# A nanobody against an NTF2-related export protein

The target is an NTF2-related export protein from Magnoliopsida.

Target sequence: MAETNKGRSEEEVARAFVNHYYHLFDNDRSSLSTLYNPTSLLTFEGQKIYGVEDIFNKLKQLPFDQCRHLISTVDSQPSSMAGGCGGILVFVSGSIQLHGEDHPLRFSQTFHLVPLPQGSFFIQNEMFRLNYG

Starting nanobody, numbered sequentially along the chain: EVQLVESGGGLVQAGGSLRLSCAASGRTSSIASVGWFRQAPGKERTFVARIFFVGDTTYYADSVKGRFTISRDNAKNTVYLQMNSLKPEDTAIYYCAAVGIEDVVTGPQYWGQGTQVTVSS

A model of the two together, with the target as the first chain:
Amino acid sequence: MAETNKGRSEEEVARAFVNHYYHLFDNDRSSLSTLYNPTSLLTFEGQKIYGVEDIFNKLKQLPFDQCRHLISTVDSQPSSMAGGCGGILVFVSGSIQLHGEDHPLRFSQTFHLVPLPQGSFFIQNEMFRLNYG
Amino acid sequence: EVQLVESGGGLVQAGGSLRLSCAASGRTSSIASVGWFRQAPGKERTFVARIFFVGDTTYYADSVKGRFTISRDNAKNTVYLQMNSLKPEDTAIYYCAAVGIEDVVTGPQYWGQGTQVTVSS
């Protein structure tokens, strides 16, 4: 098919991952744990959180129930890793609309996606920052 | 959905070569990676090689490193497994499998029917 004849780029994978991530976040947050690995690191507003269990617990406790992420930008670039197994660096900016709130929260978020031999990507590193101003 | 069809299997003498093909059709734009697996009689299916469509990053099982090369032709929606220096222990049914972008955590979701590779001593 014409849309399937071009090669995939890190941009296509990154955008698909971002759409998947925020869909899960907004609609099935408990499934987010499947995107992490025991070696994963989340920095959330400066707080470093290590490992899938603690990261998942942090994400569940966020006061973002009934939220909708509205993505403004997605930038990506390939990353180099030892042995030639490259990952994808992803930068996201946008807003979070909370139920019952008039003003959306603006945010920036980064992911470092690392391929697994099993065929999936996982979030090796992540940083999240609310943007004030 | 995605359909995968393997071809290129057959009988070959030890030390010989074969190239397997995995042709994808359907919603191929949703594929993040394609892998090859093999199953010898009475054994579990085991991983052989995988190519991610981002940057053509590849992985190989230790038993095939240096002998097998995975590659793809995006224009034909086809992934290849070039198998060189074949050994009798490479005898198996070879399957290709695809992982979709939407389910990057569940592993291969789409499997081909397999192609037999037999390596005689």
């Amino acid at each position: 098919m014409a849309e399937t004849n071009k090669g995939r780029s890190e941009e296509e994978v990154a955008r698909a991952f971002v759409n998947h991530y925020y869909h899960l976040f907004d609609n099935d947050r408990s499934s987010l744990s499947t995107l992490y690995n025991p070696t994963s690191l989340l920095t959330f507003e400066g707080q470093k959180i290590y490992g899938v269990e603690d990261i998942f617990n942090k994400l569940k406790q966020l006061p973002f129930d009934q939220c909708r992420h509205l993505i403004s930008t997605v930038d990506s670039q390939p990353s180099s890793m030892a042995g030639g197994c490259g990952g994808i660096l992803v930068f996201v900016s946008g807003s979070i609309q909370l139920h019952g709130e008039d003003h959306p929260l603006r945010f920036s978020q980064t992911f470092h996606l690392v391929p697994l031999p099993q065929g999936s990507f996982f979030i090796q590193n992540e940083m999240f920052r609310l943007n004030y101003g | 959905e995605v359909q995968l069809v393997e071809s290129g299997g057959g009988l070959v003498q030890a030390g010989g070569s074969l190239r397997l093909s995995c042709a994808a059709s359907g919603r191929t734009s949703s594929i993040a990676s394609v892998g090859w697996f093999r199953q010898a009689p009475g054994k579990e299916r085991t991983f052989v090689a995988r190519i991610f469509f981002v940057g053509d990053t590849t992985y190989y099982a230790d038993s095939v490193k240096g002998r097998f090369t995975i590659s793809r032709d995006n224009a034909k929606n086809t992934v290849y497994l070039q198998m060189n220096s074949l050994k009798p222990e490479d005898t198996a049914i070879y399957y290709c499998a695809a992982v979709g972008i939407e389910d990057v955590v569940t592993g291969p979701q789409y499997w081909g029917q397999g192609t037999q590779v037999t390596v005689s001593s």

All structures and binding effects described here are predicted by computation, and none has been measured in a laboratory.

## CDR1 and CDR2

Step 1 puts leucine in place of Ser33 in the binder's CDR1. The starting design, our incumbent, cannot be placed reliably on the target, so the serine has no known partners. The variant is predicted to bind more weakly and is dropped. Its placement is also uncertain, leaving no contacts to interpret.

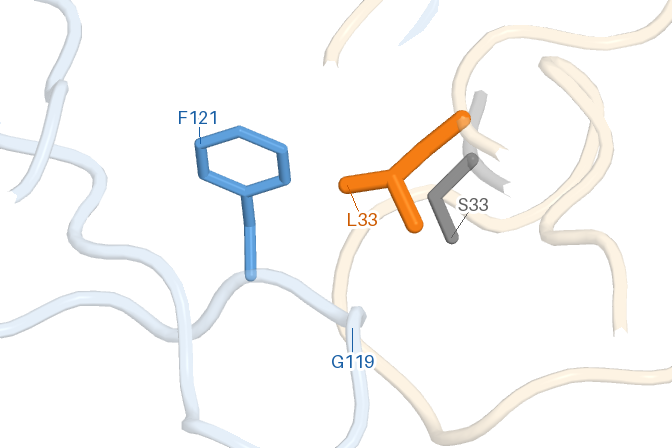
Leucine in place of Ser33, with the old side chain gray, the new one orange and target Gly119 and Phe121 blue. Throughout, dashed lines are the polar contacts of just the one model drawn; the text goes by what most predictions agree on, which may be fewer bonds.

Step 2 tries tyrosine in place of Phe52 in CDR2, whose partners are likewise unknown. Predicted binding is weaker, and the incumbent stays. With the added hydroxyl, the nanobody still finds no definite position.

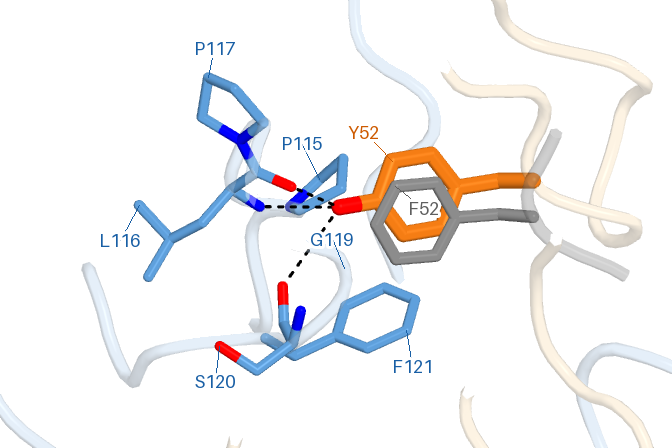
Tyrosine in place of Phe52, with target Pro115, Leu116, Gly119 and Phe121.

Step 3 puts leucine in place of the same Phe52, trading a ring for a smaller branched chain. This too is predicted to bind more weakly and is set aside. The complex remains too uncertain to show why.

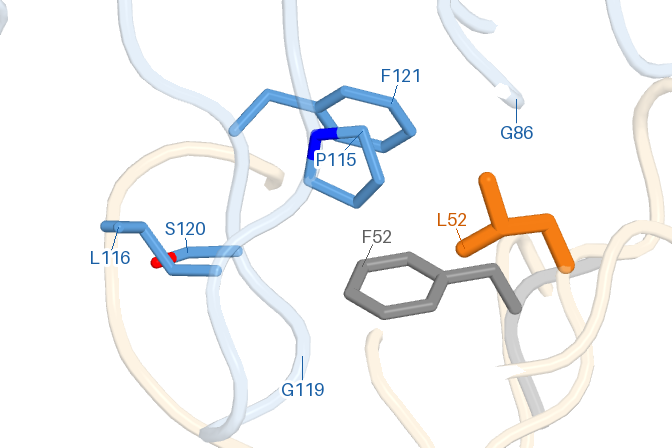
Leucine in place of Phe52, with target Gly86, Pro115, Leu116 and Phe121.

## Across the three loops

Step 4 introduces aspartate in place of Ile101, a CDR3 residue with no assignable contacts. The model expects weaker binding, so isoleucine stays. No reliable arrangement emerges to explain the cost of the charge.

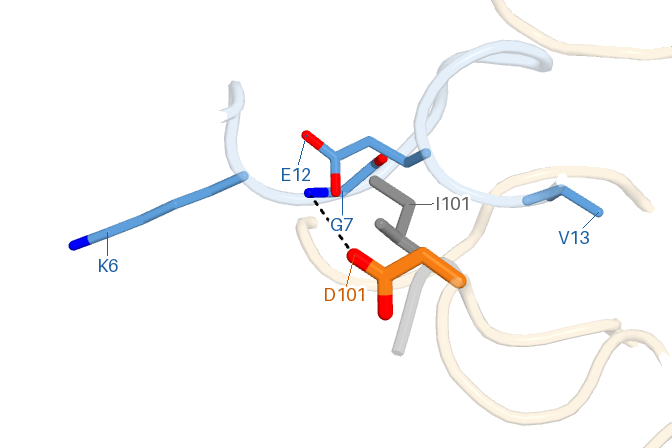
Aspartate in place of Ile101, with the old binder laid onto the new pose and target Lys6, Gly7, Glu12 and Val13 drawn.

Step 5 combines arginine in place of Ile31 with isoleucine in place of Ser33, two CDR1 residues without established partners. The pair is predicted to bind more weakly and is discarded. Docking stays ambiguous, and neither change can be blamed individually.

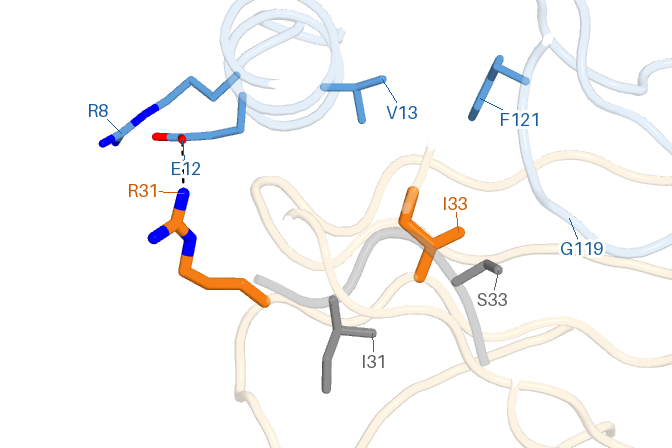
Arginine in place of Ile31 and isoleucine in place of Ser33, with target Arg8, Glu12, Val13 and Phe121.

Step 6 puts leucine in place of Val54 in CDR2, again with no known contacts to go on. The design is predicted to bind more tightly and becomes the incumbent. It now takes a definite position, with Leu54 against target Glu10, in a helix, and Ile88, in a strand. Leucine's extra reach probably lets it bridge Ile88 and the hydrocarbon part of the glutamate.

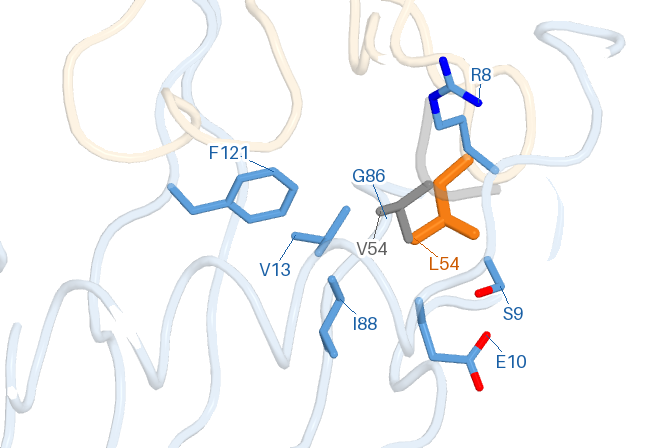
Leucine in place of Val54, with target Glu10, Val13, Ile88 and Phe121.

## The patch around target Phe121

Step 7 tries isoleucine in place of Val104 in CDR3. The valine rests against target Val13 and Phe121, and its backbone hydrogen-bonds to that of Phe121. Predicted binding is far weaker, and valine is retained. The complex loses its defined arrangement. Perhaps the site is so snug that one extra carbon pushes the paired backbones apart.

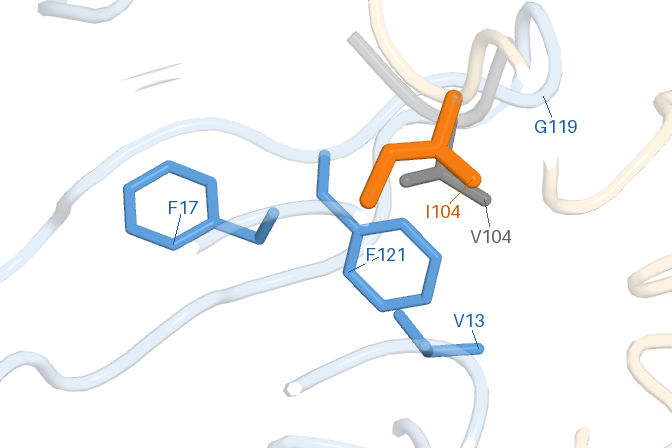
Isoleucine in place of Val104, with target Val13, Phe17, Gly119 and Phe121.

Step 8 revisits leucine in place of Phe52, now alongside Leu54. In this incumbent the ring lies against target Pro115, Leu116, Gly119 and Phe121. The variant is predicted to bind far more weakly and is dropped. It no longer docks convincingly, suggesting that leucine cannot cover the same surface. Given the earlier tyrosine result, the site seems to prefer a ring without a polar tip.

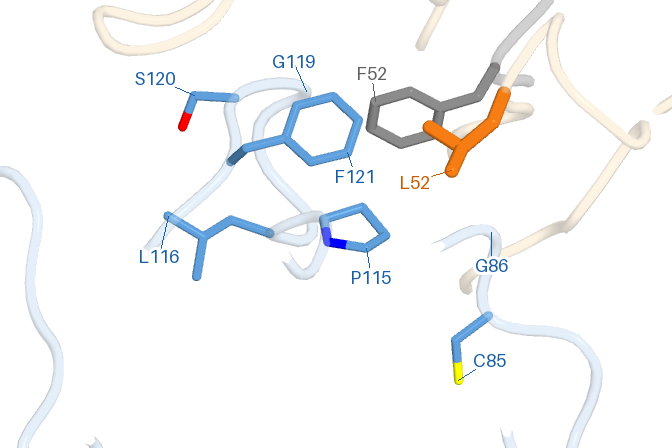
Leucine in place of Phe52, with target Pro115, Leu116, Gly119 and Phe121.

## Around the central patch

Step 9 places glutamate in place of Ser30, a CDR1 residue that keeps no lasting hold on the target. Predicted binding is about the same, and the incumbent stands. The glutamate finds no regular partner either, so its charge probably faces solvent.

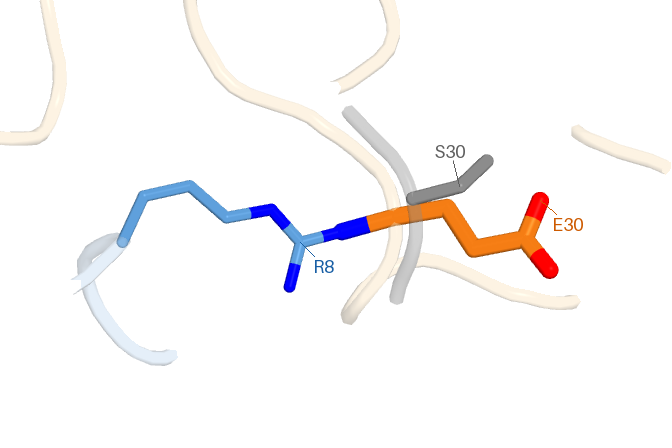
Glutamate in place of Ser30, with target Arg8.

Step 10 puts serine in place of Thr57 in CDR2. The threonine touches target Cys85 and hydrogen-bonds to the backbone of Gly86, in a glycine-rich loop. Binding is predicted to be much weaker, so the change is rejected. The nanobody's position becomes uncertain. Since serine keeps the hydroxyl, the likely loss is the bulk and branching that threonine's methyl group supplies.

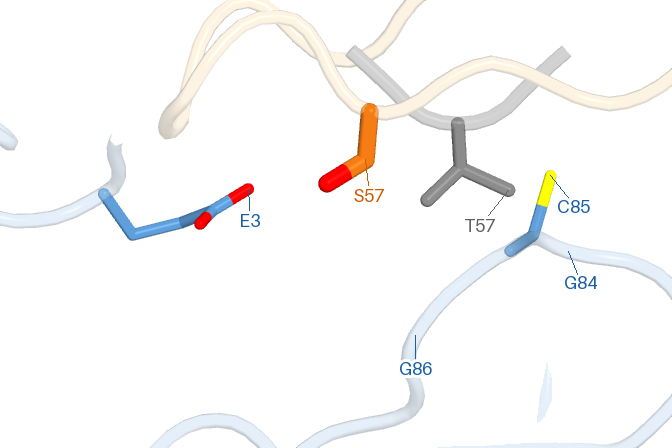
Serine in place of Thr57, with target Gly84, Cys85 and Gly86.

Step 11 tests lysine in place of Ile101, which in the incumbent leans on target Glu12. The result is far weaker predicted binding, and isoleucine stays. No dependable complex forms in the model, despite the opposite charges. Aspartate also fared poorly here, so the position probably supplies nonpolar contact with the helix. A nearby glutamate does not guarantee a useful salt bridge.

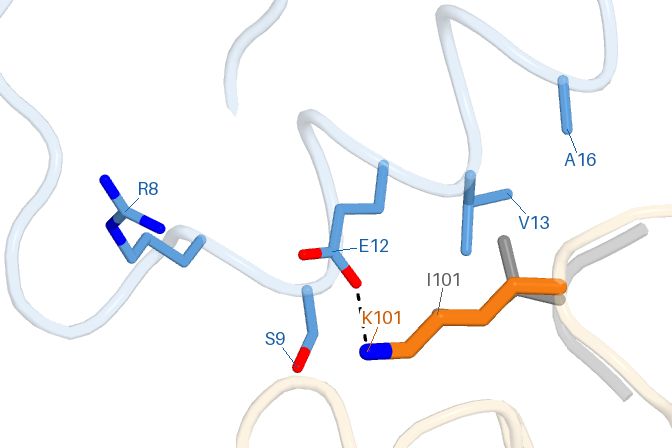
Lysine in place of Ile101, with target Arg8, Glu12, Val13 and Ala16.

Step 12 pairs threonine in place of Tyr59 with proline in place of Val104. Tyr59, in CDR2, lies along target Pro115, Leu116 and Pro117 and hydrogen-bonds to the Pro115 backbone, while Val104 meets Val13 and Phe121 as before. This design is predicted to bind far more weakly and is discarded. Its placement is unresolved. Threonine lacks tyrosine's reach, and proline has no backbone NH to donate, so either change could be responsible.

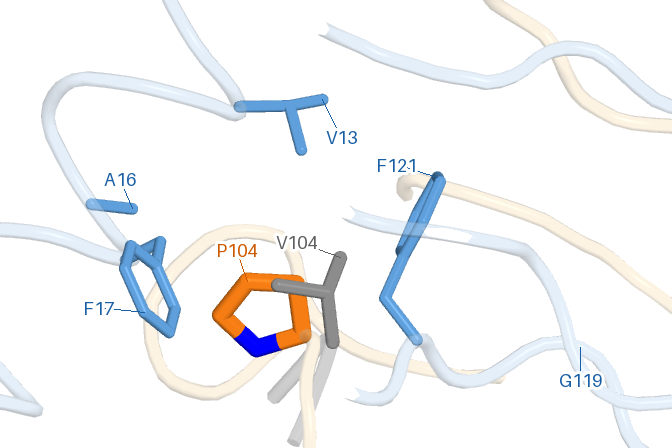
Proline in place of Val104, with target Val13, Phe17 and Phe121.

Step 13 introduces tyrosine in place of Ser29, a CDR1 residue with no persistent partner. The prediction is weaker binding, and the incumbent remains. The docking becomes unreliable, which the serine's lack of contacts does not explain.

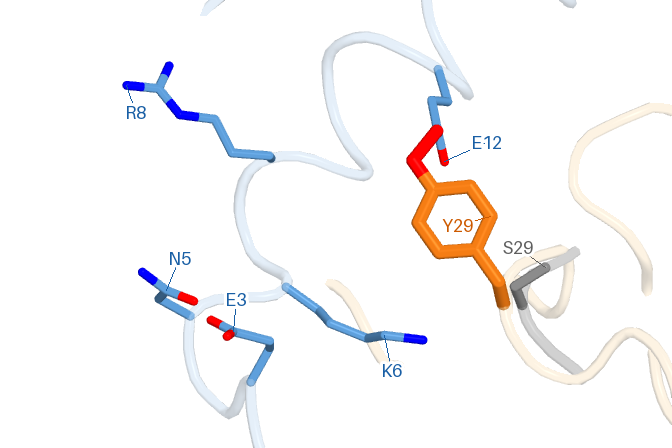
Tyrosine in place of Ser29, with target Glu3, Lys6, Arg8 and Glu12.

## The target's glycine-rich loop and the binder's CDR3

Step 14 combines isoleucine in place of Thr57 with histidine in place of Gln109. Thr57 still engages target Cys85 and the Gly86 backbone, whereas Gln109, in CDR3, makes no consistent contact. The pair is predicted to bind more tightly, and both changes enter the incumbent.

Ile57 gives up the hydrogen bond but spreads over target Gly84, Cys85 and Gly86, while His109 just grazes Gln118. Elsewhere, binder Val99 loses touch with target Gly119, and binder Val105 with target Leu35. Together with the serine result, this suggests that branched bulk matters more than a hydroxyl at position 57, although neither change is tested alone.

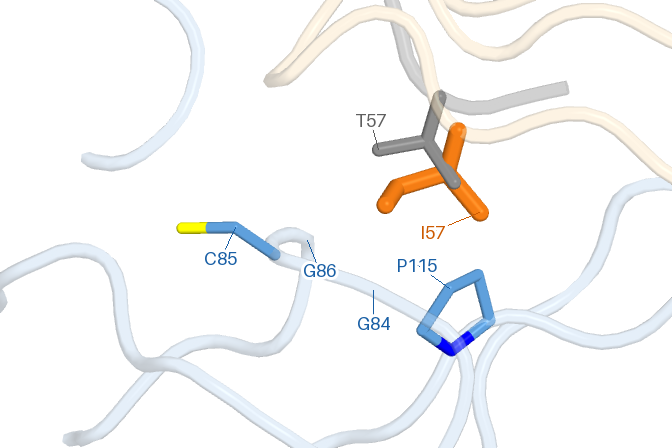
Isoleucine in place of Thr57, with target Gly84, Cys85, Gly86 and Pro115.

Step 15 puts glutamate in place of Pro108, a CDR3 residue that stays clear of lasting contact. Tighter binding is predicted, and the change is kept. Glu108 has no regular partner either, but binder Val99 regains target Gly119. Removing proline's constraint may let CDR3 settle differently, though the contacts do not establish this.

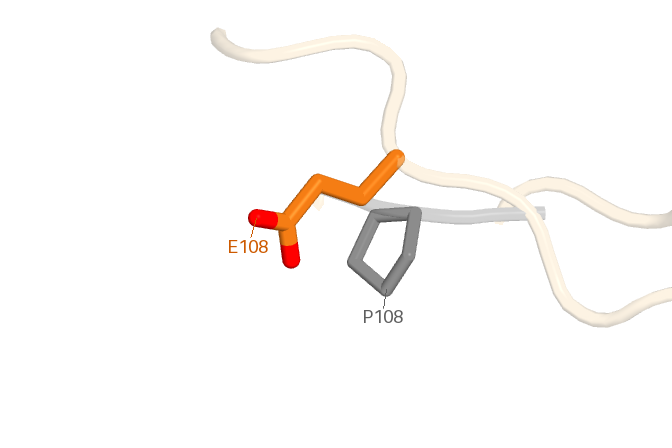
Glutamate in place of Pro108, with no target residue close enough to be drawn.

## The whole interface

The best design carries Leu54, Ile57, Glu108 and His109. It is predicted to bind far more tightly than the start, with moderate confidence in the modelled interface.

Final sequence: EVQLVESGGGLVQAGGSLRLSCAASGRTSSIASVGWFRQAPGKERTFVARIFFLGDITYYADSVKGRFTISRDNAKNTVYLQMNSLKPEDTAIYYCAAVGIEDVVTGEHYWGQGTQVTVSS

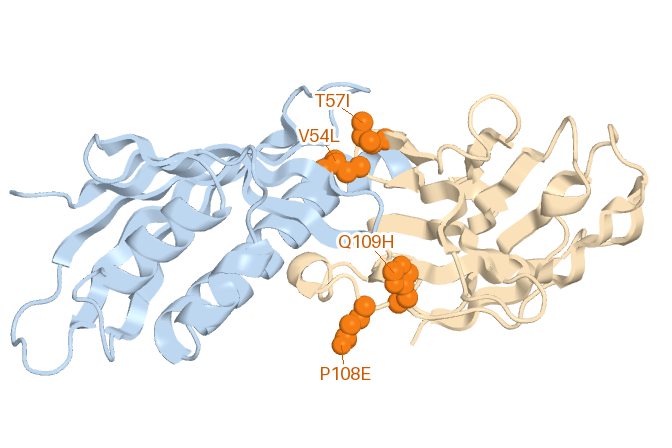
The final complex, with the target pale blue, the binder pale orange and the side chains that differ from the start as orange spheres.

The predictions favor largely nonpolar coverage of the target's Pro115 to Phe121 segment and the neighboring helix. In CDR2, they favor phenylalanine at 52, leucine at 54 to reach target Ile88, and a branched side chain at 57 against the glycine-rich loop. Binder Tyr59 and Arg50 add hydrogen bonds to the target backbone, at Pro115 and at Pro117 and Gln118 respectively, though neither is tested alone.

In CDR3, the predictions favor isoleucine at 101 against target Glu12 and Val13, and a compact valine at 104, whose backbone pairs with target Phe121. Binder Val105 extends this surface to target Phe17 and His20. Glutamate is tolerated at binder position 30 and favored at 108, both outside direct contact. The changes to avoid are charge at 101, extra bulk at 104, a smaller side chain at 57, leucine or tyrosine at 52, and the bulkier residues tried in CDR1.